Reading a nanobody's interface with an acetyltransferase

The starting design is a nanobody of 126 residues, and modelling finds no dependable way to seat it on its target, the [ribosomal protein bS18]-alanine N-acetyltransferase of an Acidobacteriota bacterium. All structures here are predicted, and every verdict on binding is computed from them rather than measured.

Target sequence, possibly one domain of the protein: MVANVERASLRRDIDGLVELETLSFQRPWSRQMLIDELSKVSVSEAFVVRINQDSLVGYCSWRLIEGELYLNNLAIHPEHRRQGLARLLLMHLTQDATSRGVRSIMLEVRSSNAAALKLYWRMGFKRVGMRPDYYTNPVEDAVLLSKSLAQNC

Starting nanobody: QVQLVESGGGSVQAGGSLRLSCAASGNPLSDLVIGWFRQAPGKEREGVAALNPENGYTYYADSVKGRFTVSLDNAKNTVYLQMNSLKPEDTALYYCAARYARGNVGLYFSPMMNYWGQGTQVTVSA

Structure prediction before any mutation:
């Protein structure tokens, strides 16, 4: 299996993104919501991951505002999870953000999501706060995580 | 697609009250997370209050806790911000903003909001 990360193209990828949303979330973004975010929000960007140059099997999207990157979505196709694809997307995002002088990457995650918390910890994210009762269905706190990119070694 | 219209701004003396309204169209409130933001001249826009319409949970900035209340009227597809005990420091342009709901709500919504109203001015004189 050969995995490749590249910038999303709405013309090529919109159908695959809609499928990933439907498979990944109880309240998926609609096709029009995805188009609006990626075409009409100038600070919004996304990567996709494909296997074998063919199958779109994951994506992440973010907004970049004044040197801070806010991770919006991260989804991997259910049949391709646990194969390091989320880590691969985050590695490419981190490399791209660093090359552009971005100071930090920020995100929120359910406090009960042990797998995601472990992944982010291994990727160098640190807990910087909590938002009480941030999520619904069920009601749950969010853990705020940040990865600093300002440190040069 | 989603349109937000604020109203209810105006001038009031310190200690007074105002109620801001945010009428939403294009989507039911149950599909949206609504937040109130404000921007004073020369300052960055800041979150004031947010409401999750699905479960009614609310969040407030420390500077307004106990004085401001956000509430919902589903029949009118409208969110309100009741502002009591107003101070000159509350003078700002107040914005209603919305994001498509995915269960994430909080006061740092500005970078993640999908739609913004035009704003309504609140002026509090000493």
């Amino acid at each position: 299996m050969v995995a490749n990360v590249e910038r999303a193209s709405l013309r090529r990828d919109i159908d695959g993104l809609v499928e990933l949303e439907t498979l990944s979330f109880q309240r998926p973004w609609s096709r029009q919501m995805l188009i609006d975010e990626l075409s009409k929000v100038s600070v919004s960007e996304a990567f996709v991951v494909r296997i074998n140059q063919d199958s779109l099997v994951g994506y992440c999207s973010w907004r970049l505002i004044e040197g801070e990157l806010y991770l919006n979505n991260l989804a991997i196709h259910p049949e391709h999870r646990r194969q390091g694809l989320a880590r691969l997307l985050l590695m490419h995002l981190t490399q791209d953000a660093t090359s552009r002088g971005v100071r930090s990457i920020m995100l929120e995650v359910r406090s009960s999501n042990a797998a995601a918390l472990k992944l982010y910890w291994r990727m160098g994210f640190k807990r910087v706060g909590m938002r009480p009762d941030y999520y619904t269905n069920p009601v749950e706190d969010a853990v705020l995580l940040s990865k600093s990119l300002a440190q040069n070694c | 697609q989603v349109q937000l219209v604020e109203s209810g701004g105006g001038s009031v003396q310190a200690g007074g009250s105002l109620r801001l309204s945010c009428a939403a169209s294009g989507n039911p409130l149950s599909d949206l997370v609504i937040g109130w933001f404000r921007q004073a001249p020369g300052k960055e826009r800041e979150g004031v209050a947010a409401l999750n319409p699905e479960n009614g949970y609310t969040y407030y900035a420390d500077s307004v806790k106990g004085r401001f209340t956000v509430s919902l009227d589903n029949a009118k597809n409208t969110v309100y911000l009741q502002m009591n005990s107003l101070k000159p420091e509350d003078t700002a342009l107040y914005y209603c903003a919305a994001r498509y709901a995915r269960g994430n709500v909080g006061l740092y919504f500005s970078p993640m909001m999908n739609y913004w109203g035009q704003g309504t001015q609140v002026t509090v004189s000493a």

Residues are numbered sequentially along each chain, without an antibody numbering scheme. Replacements are always in the binder, within its CDR loops. Each mutant is compared with the parent sequence, the best design up to that point.

Q: With no reliable starting pose, the binder's CDR3 glycines G103 and G106 have no contacts to assign. What do G103N and G106I do?

A: The mutant is predicted to bind better and becomes the parent sequence. It adopts a credible pose, with N103 brushing target N72 and E108, and I106 grazing target R131. Such light contacts explain little. Glycine is very flexible, so the replacements may help by restricting the loop's shape.

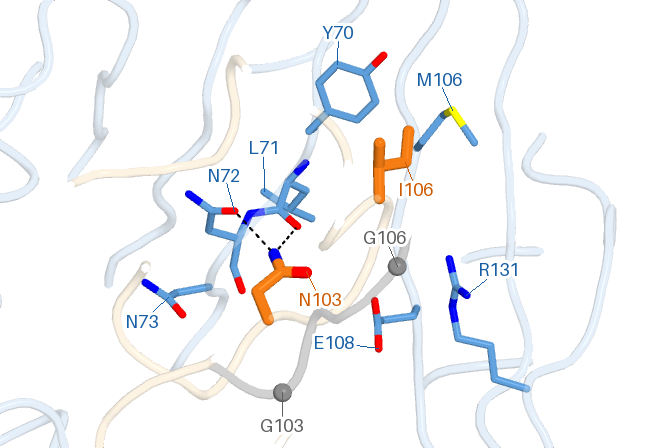
G103N and G106I near target N72, E108 and R131, with the old binder laid onto the new pose, old side chains gray, new ones orange and target residues blue. Here and below, any dashes link polar atoms that lie close in one sampled model; the discussion ignores those that don't recur across predictions.

Q: Binder N103 lies at the edge of target N72 and E108. How does N103V fare?

A: It is predicted to weaken binding and is dropped. V103 rests against target W29, R63 and N72. Hydrogen bonds shift elsewhere: binder E54 gains one to target T136 and the N104 backbone trades target Y134 for N72, while binder Y100 loses its bond to target D36. The branched valine may rearrange the loop at a net cost.

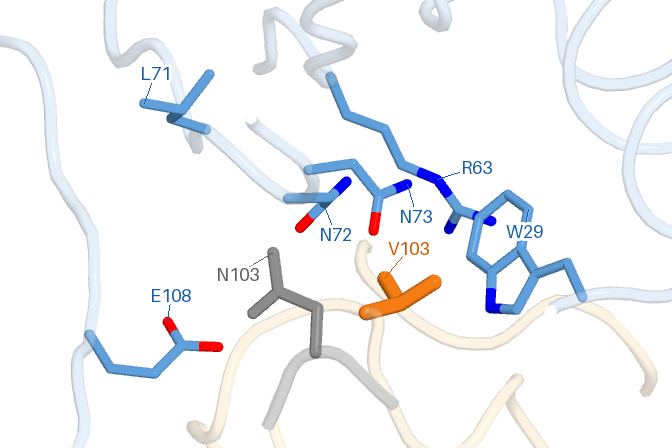
N103V with target W29, R63, N72 and E108.

Q: In CDR3, V105 lies against target L107 and E108, and P111 against target I65. Their backbones hydrogen-bond to target E108 and R63, respectively. What follows from V105N with P111A?

A: This pair is expected to reduce affinity and is not kept. The model can no longer place the binder reliably. Losing valine's nonpolar surface or proline's rigidity could be responsible.

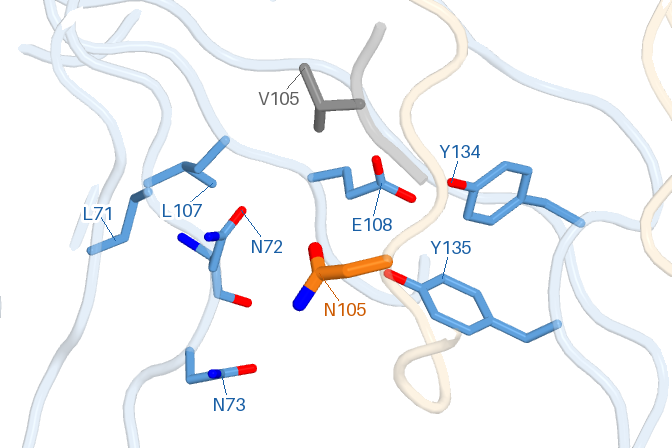
V105N laid onto the parent's pose, near target L107 and E108.

Q: N55 in CDR2 touches target Y134 and T136 and hydrogen-bonds to the Y134 backbone. What happens when N55G removes the side chain?

A: The mutant is predicted to bind better, so G55 is carried forward. Glycine only skims target T136. Elsewhere, binder Y100 settles against target D36, and binder N114 loses a hydrogen bond to target E37. The local contacts do not explain the gain, though the binder may be seated a little differently.

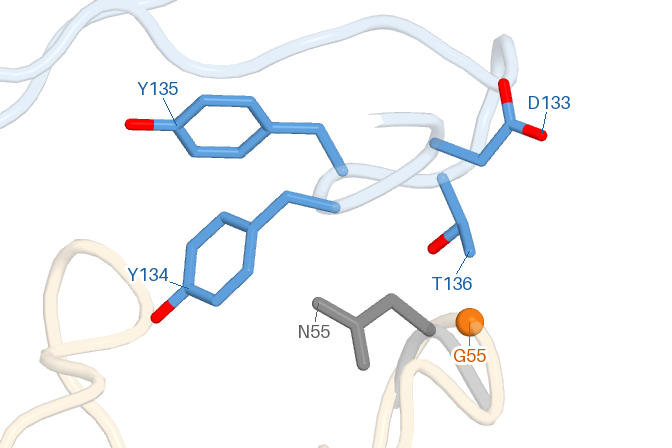
N55G beside target Y134, Y135 and T136.

Q: S30 in CDR1 grazes target R27, and Y57 in CDR2 lies along target R131, P132 and Y134. What is the effect of S30I with Y57W?

A: Binding is predicted to weaken, and the parent stays. I30 still only grazes R27. W57 keeps R131 and Y134 but leaves P132, while binder R99 gains a hydrogen bond to target N72. Neither larger side chain finds a new partner, so the added bulk seems to buy nothing.

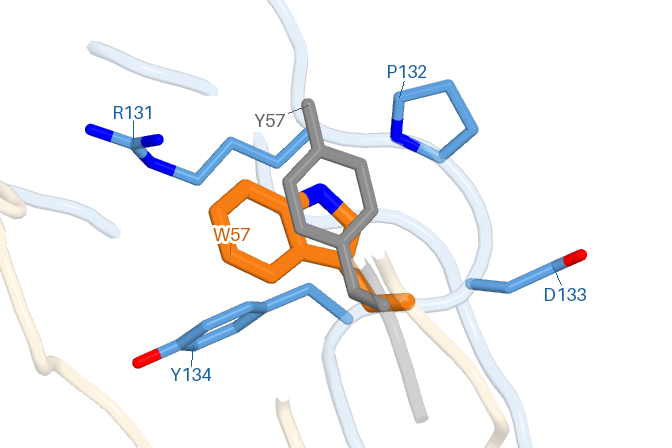
Y57W with target R131, P132 and Y134.

Q: In CDR3, Y100 rests on target W29, M33 and D36 and hydrogen-bonds to D36, while N104 lightly meets target E108, Y134 and Y135. How do Y100T and N104E fare together?

A: The mutant is predicted to bind far worse and is discarded. No trustworthy pose remains. Threonine lacks tyrosine's ring and reach, and E104 would bring negative charge near the target's acidic E108. Either could do the damage.

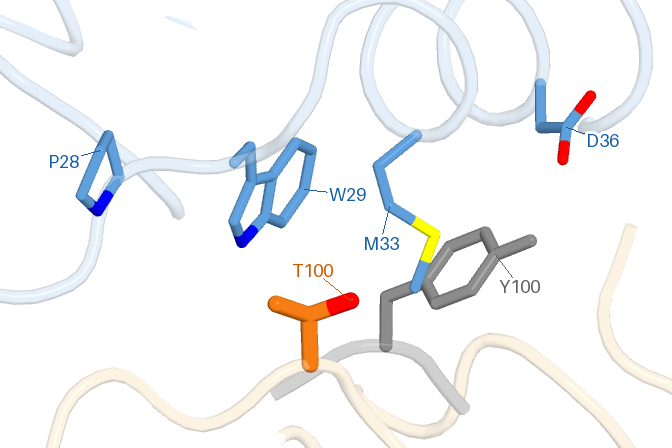
Y100T near target W29, M33 and D36.

Q: Binder I106 now skims target E108, R131 and Y134, and M113, also in CDR3, skims target R63. What comes of I106V with M113Y?

A: The pair is expected to enhance affinity, and both join the parent sequence. V106 sits against target Y70, whereas Y113 remains marginal at R63 and binder M112 loses its contact there. A compact nonpolar group may suit the Y70 ring, although the two replacements cannot be credited separately.

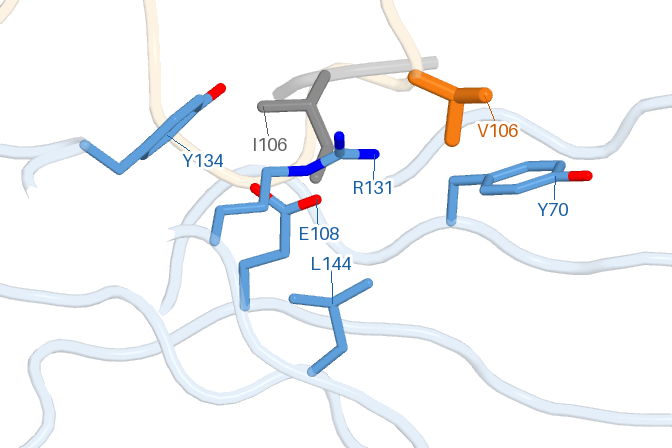
I106V with target Y70, E108, R131 and Y134.

Q: D31 in CDR1 contacts target M33, and G55 lies just within reach of target Y134, Y135 and T136. What if D31Y and G55Y put tyrosines at both positions?

A: This mutant is predicted to bind worse and is set aside. Y31 keeps M33, Y55 leans on Y134, and binder V105 reaches target Y70. However, binder R102 loses a hydrogen bond to the backbone of target R27. Removing D31's negative charge near R27 might also matter.

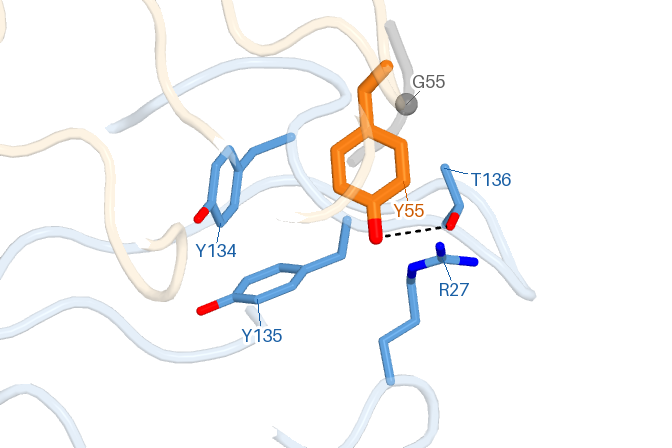
G55Y with target R27, Y134, Y135 and T136.

Q: Binder N103 makes glancing contact with target N72, E108 and Y135. What does N103R do?

A: It is expected to reduce affinity, so N103 stays. R103 lies against Y135, but its neighbour R102 loses contact with target F25 and its hydrogen bond to the target R27 backbone. In this setting, the long side chain seems to disturb the residue next door.

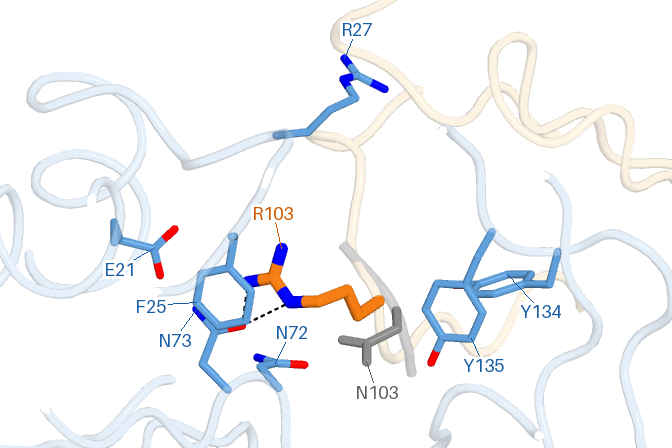
N103R with target F25, R27, N72 and Y135.

Q: Binder R102 forms a salt bridge with target E21, touches target F25, W29 and N73, and hydrogen-bonds to N73 and the R27 backbone. Binder Y100 holds target W29, M33 and D36. What is the result of Y100E with R102K?

A: Binding is predicted to weaken sharply, and neither is kept. The binder has no dependable placement. Glutamate would face the like charge of D36, and lysine keeps arginine's charge without its flat group of hydrogen-bond donors. Both are plausible causes.

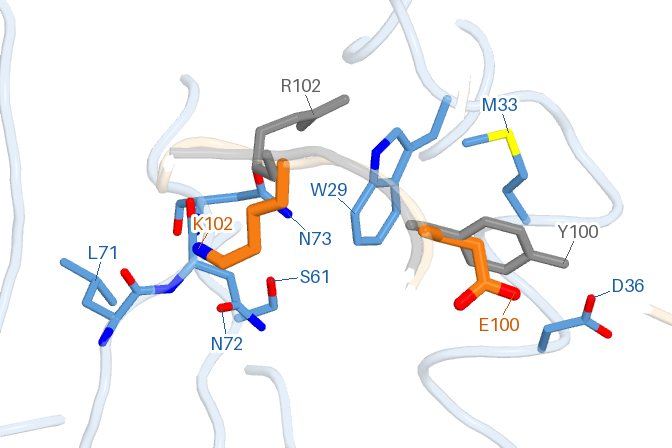
Y100E and R102K laid onto the parent's pose, near target W29, M33, D36 and N73.

Q: Next to R102 and its salt bridge with target E21, binder N104 hydrogen-bonds through its backbone to target E108. How does the binder respond to R102N with N104I?

A: It is predicted to bind much worse, and the parent stands. N102 touches target W29 and hydrogen-bonds to target N72, but the salt bridge is gone. I104 lies against target L71, N72 and L107 without the bond to E108. Short, neutral asparagine probably cannot replace arginine's charge and reach.

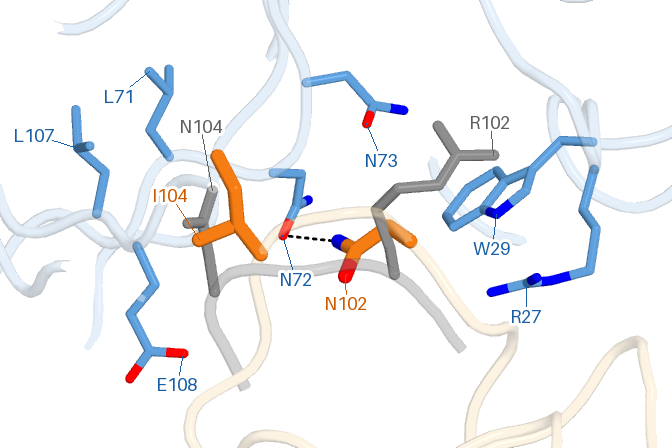
R102N and N104I with target W29, L71, N72, L107 and E108.

Q: N114 in CDR3 touches target V41 and hydrogen-bonds to target R63, while G55 skirts target Y134 to T136. What about G55Y with N114Y?

A: These are expected to reduce affinity greatly and are dropped. Y55 meets Y135 and forms a backbone hydrogen bond to T136. Y114 touches V41 and R63 but loses the hydrogen bond. Binder V105 again reaches target Y70, and R102 again releases the target R27 backbone. A small polar residue may suit position 114 better, though its effect is not isolated.

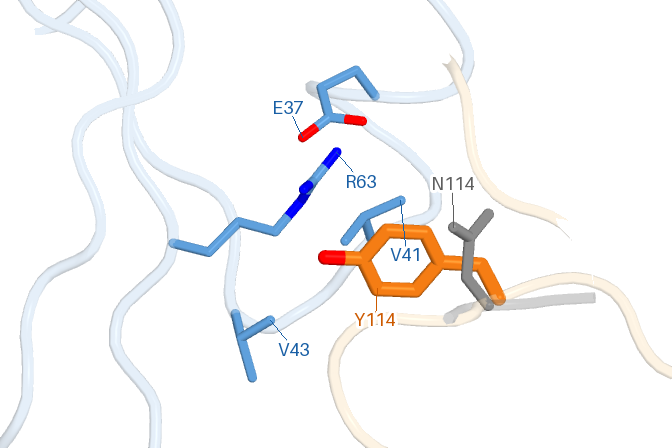
N114Y with target E37, V41 and R63.

Q: Binder Y100 hydrogen-bonds to target D36, which Y115 in CDR3 only brushes. What do Y100R and Y115F bring?

A: The mutant is predicted to bind far worse and is not retained. Its pose becomes uncertain. Arginine could in principle pair with D36, but it may be a poor substitute for a ring against target W29 and M33. The loss of Y115's hydroxyl could also contribute.

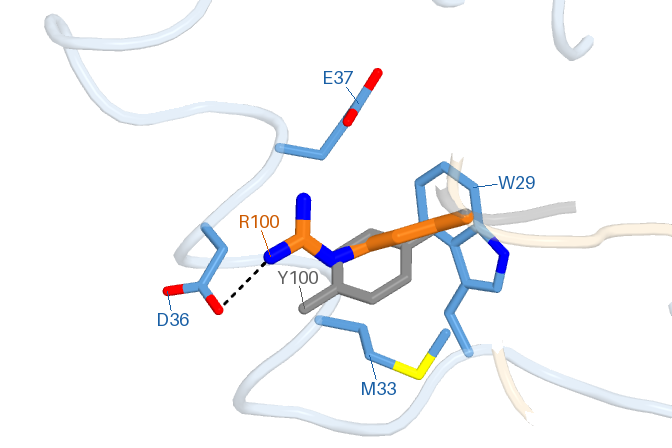
Y100R near target W29, M33, D36 and E37.

Q: F109 in CDR3 rests against target I65 and Y70. How does F109N compare?

A: It is predicted to weaken binding, so F109 remains. N109 scarcely reaches I65, and new contacts from binder N103 to target E108 and from V105 to Y70 do not compensate. This greasy patch probably favors a large nonpolar side chain over a small amide.

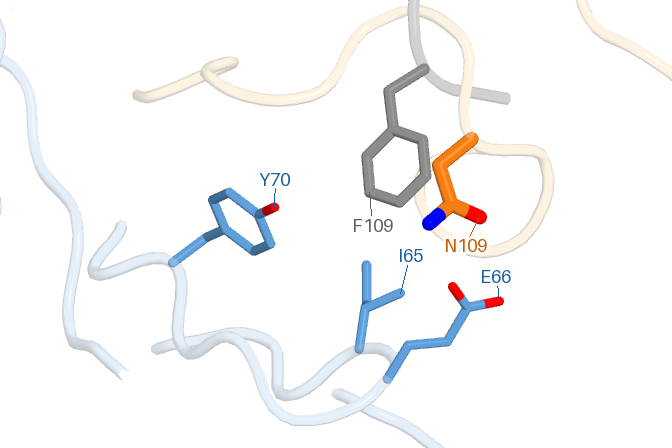
F109N with target I65, E66 and Y70.

Q: Binder Y100 spans target W29, M33 and D36, and the N104 backbone bonds to target E108. What happens with Y100S and N104I?

A: The mutant is predicted to bind worse and is passed over. S100 touches and hydrogen-bonds to W29 but gives up M33 and D36, while I104 keeps the backbone bond. CDR2 gains contacts with target P132, Y134 and T136, but binder A101 loses its backbone bond to W29, and R102 slips off target N73. Serine seems too small to cover tyrosine's patch.

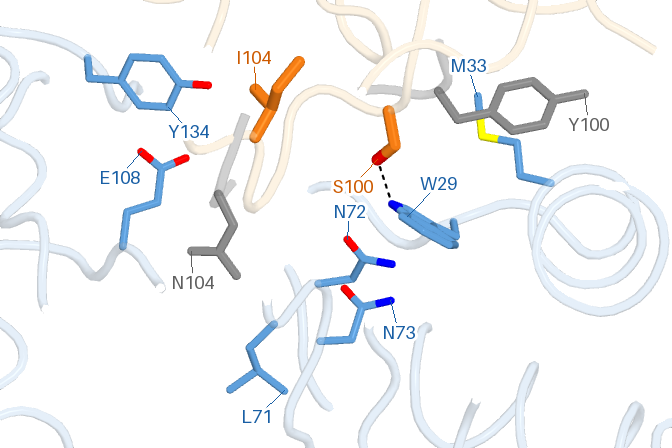
Y100S and N104I with target W29, M33, N72 and E108.

Q: R99 in CDR3 sits close to the like charge of target R63, and binder R102 pairs with target E21. What is the balance for R99N with R102F?

A: The pair is expected to reduce affinity, leaving the parent unchanged. N99 hydrogen-bonds to R63, which binder M112 now touches too. F102 contacts target W29, E37, R63 and N72 but cannot form the salt bridge. That loss may outweigh any relief from repulsion.

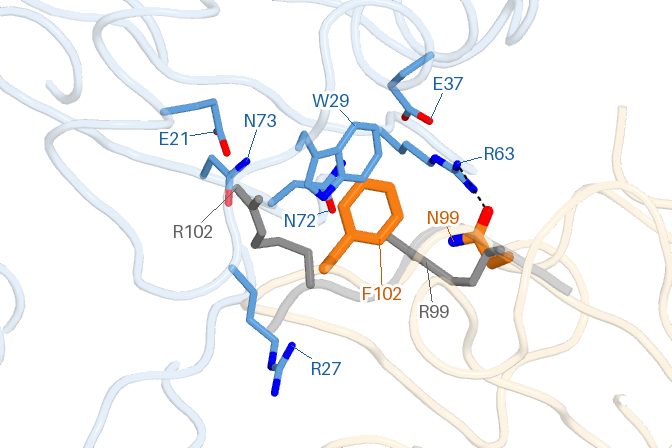
R99N and R102F with target E21, W29, E37, R63 and N72.

Q: Binder G55 lightly meets target Y134, Y135 and T136, and N103 lightly meets target N72, E108 and Y135. What does combining G55Y with N103R do?

A: It is predicted to strengthen binding, and both are kept. Y55 lies against Y134 and Y135, while R103 hydrogen-bonds to the E108 backbone. N103R alone was unfavorable, as was G55Y with other partners, so the two appear to depend on context. Perhaps Y55 occupies the Y135 surface that R103 took before, steering the arginine toward E108.

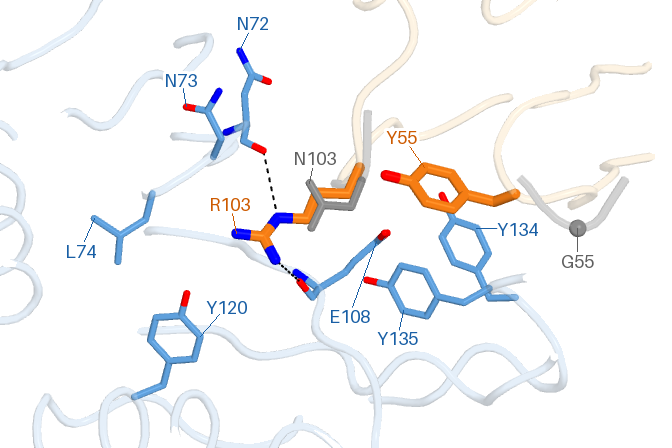
G55Y and N103R with target N72, E108, Y134 and Y135.

That mutant is the best design overall. It differs from the start by N55Y, G103R, G106V and M113Y and is predicted to bind far better, though its modelled interface is only moderately certain.

Final nanobody: QVQLVESGGGSVQAGGSLRLSCAASGNPLSDLVIGWFRQAPGKEREGVAALNPEYGYTYYADSVKGRFTVSLDNAKNTVYLQMNSLKPEDTALYYCAARYARRNVVLYFSPMYNYWGQGTQVTVSA

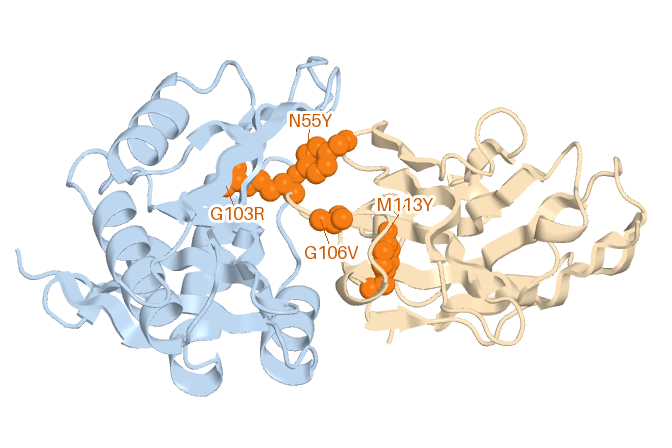
The final complex, with the target pale blue, the binder pale orange and side chains that differ from the start as orange spheres.

The predictions favor an interface carried mainly by CDR3. Binder position 100 suits tyrosine, with its ring against target W29 and M33 and a hydrogen bond to D36. Position 102 suits arginine, which pairs with target E21 beside F25 and W29. Every mutant altering either is predicted to bind worse, though each also carries a second replacement. Target I65, E66 and Y70 are covered by the binder's nonpolar V106, F109, P111 and M112, with direct evidence for preferring phenylalanine to asparagine at 109.

Polar contacts complete the modelled fit. Binder R103 and N104 hydrogen-bond to the target strands at L71, M106 and E108, N114 bonds to target R63, and D31 forms a salt bridge with target R27. In CDR2, Y55 and Y57 lie along target R131, Y134 and Y135, with tyrosine at 55 favored in combination with arginine at 103.

The predictions argue against small or charged substitutes for Y100, giving up R102, a small polar residue at 109, and valine at 103. They also caution against bulk at 114, and against adding contacts at the expense of the ones that hold CDR3 in place.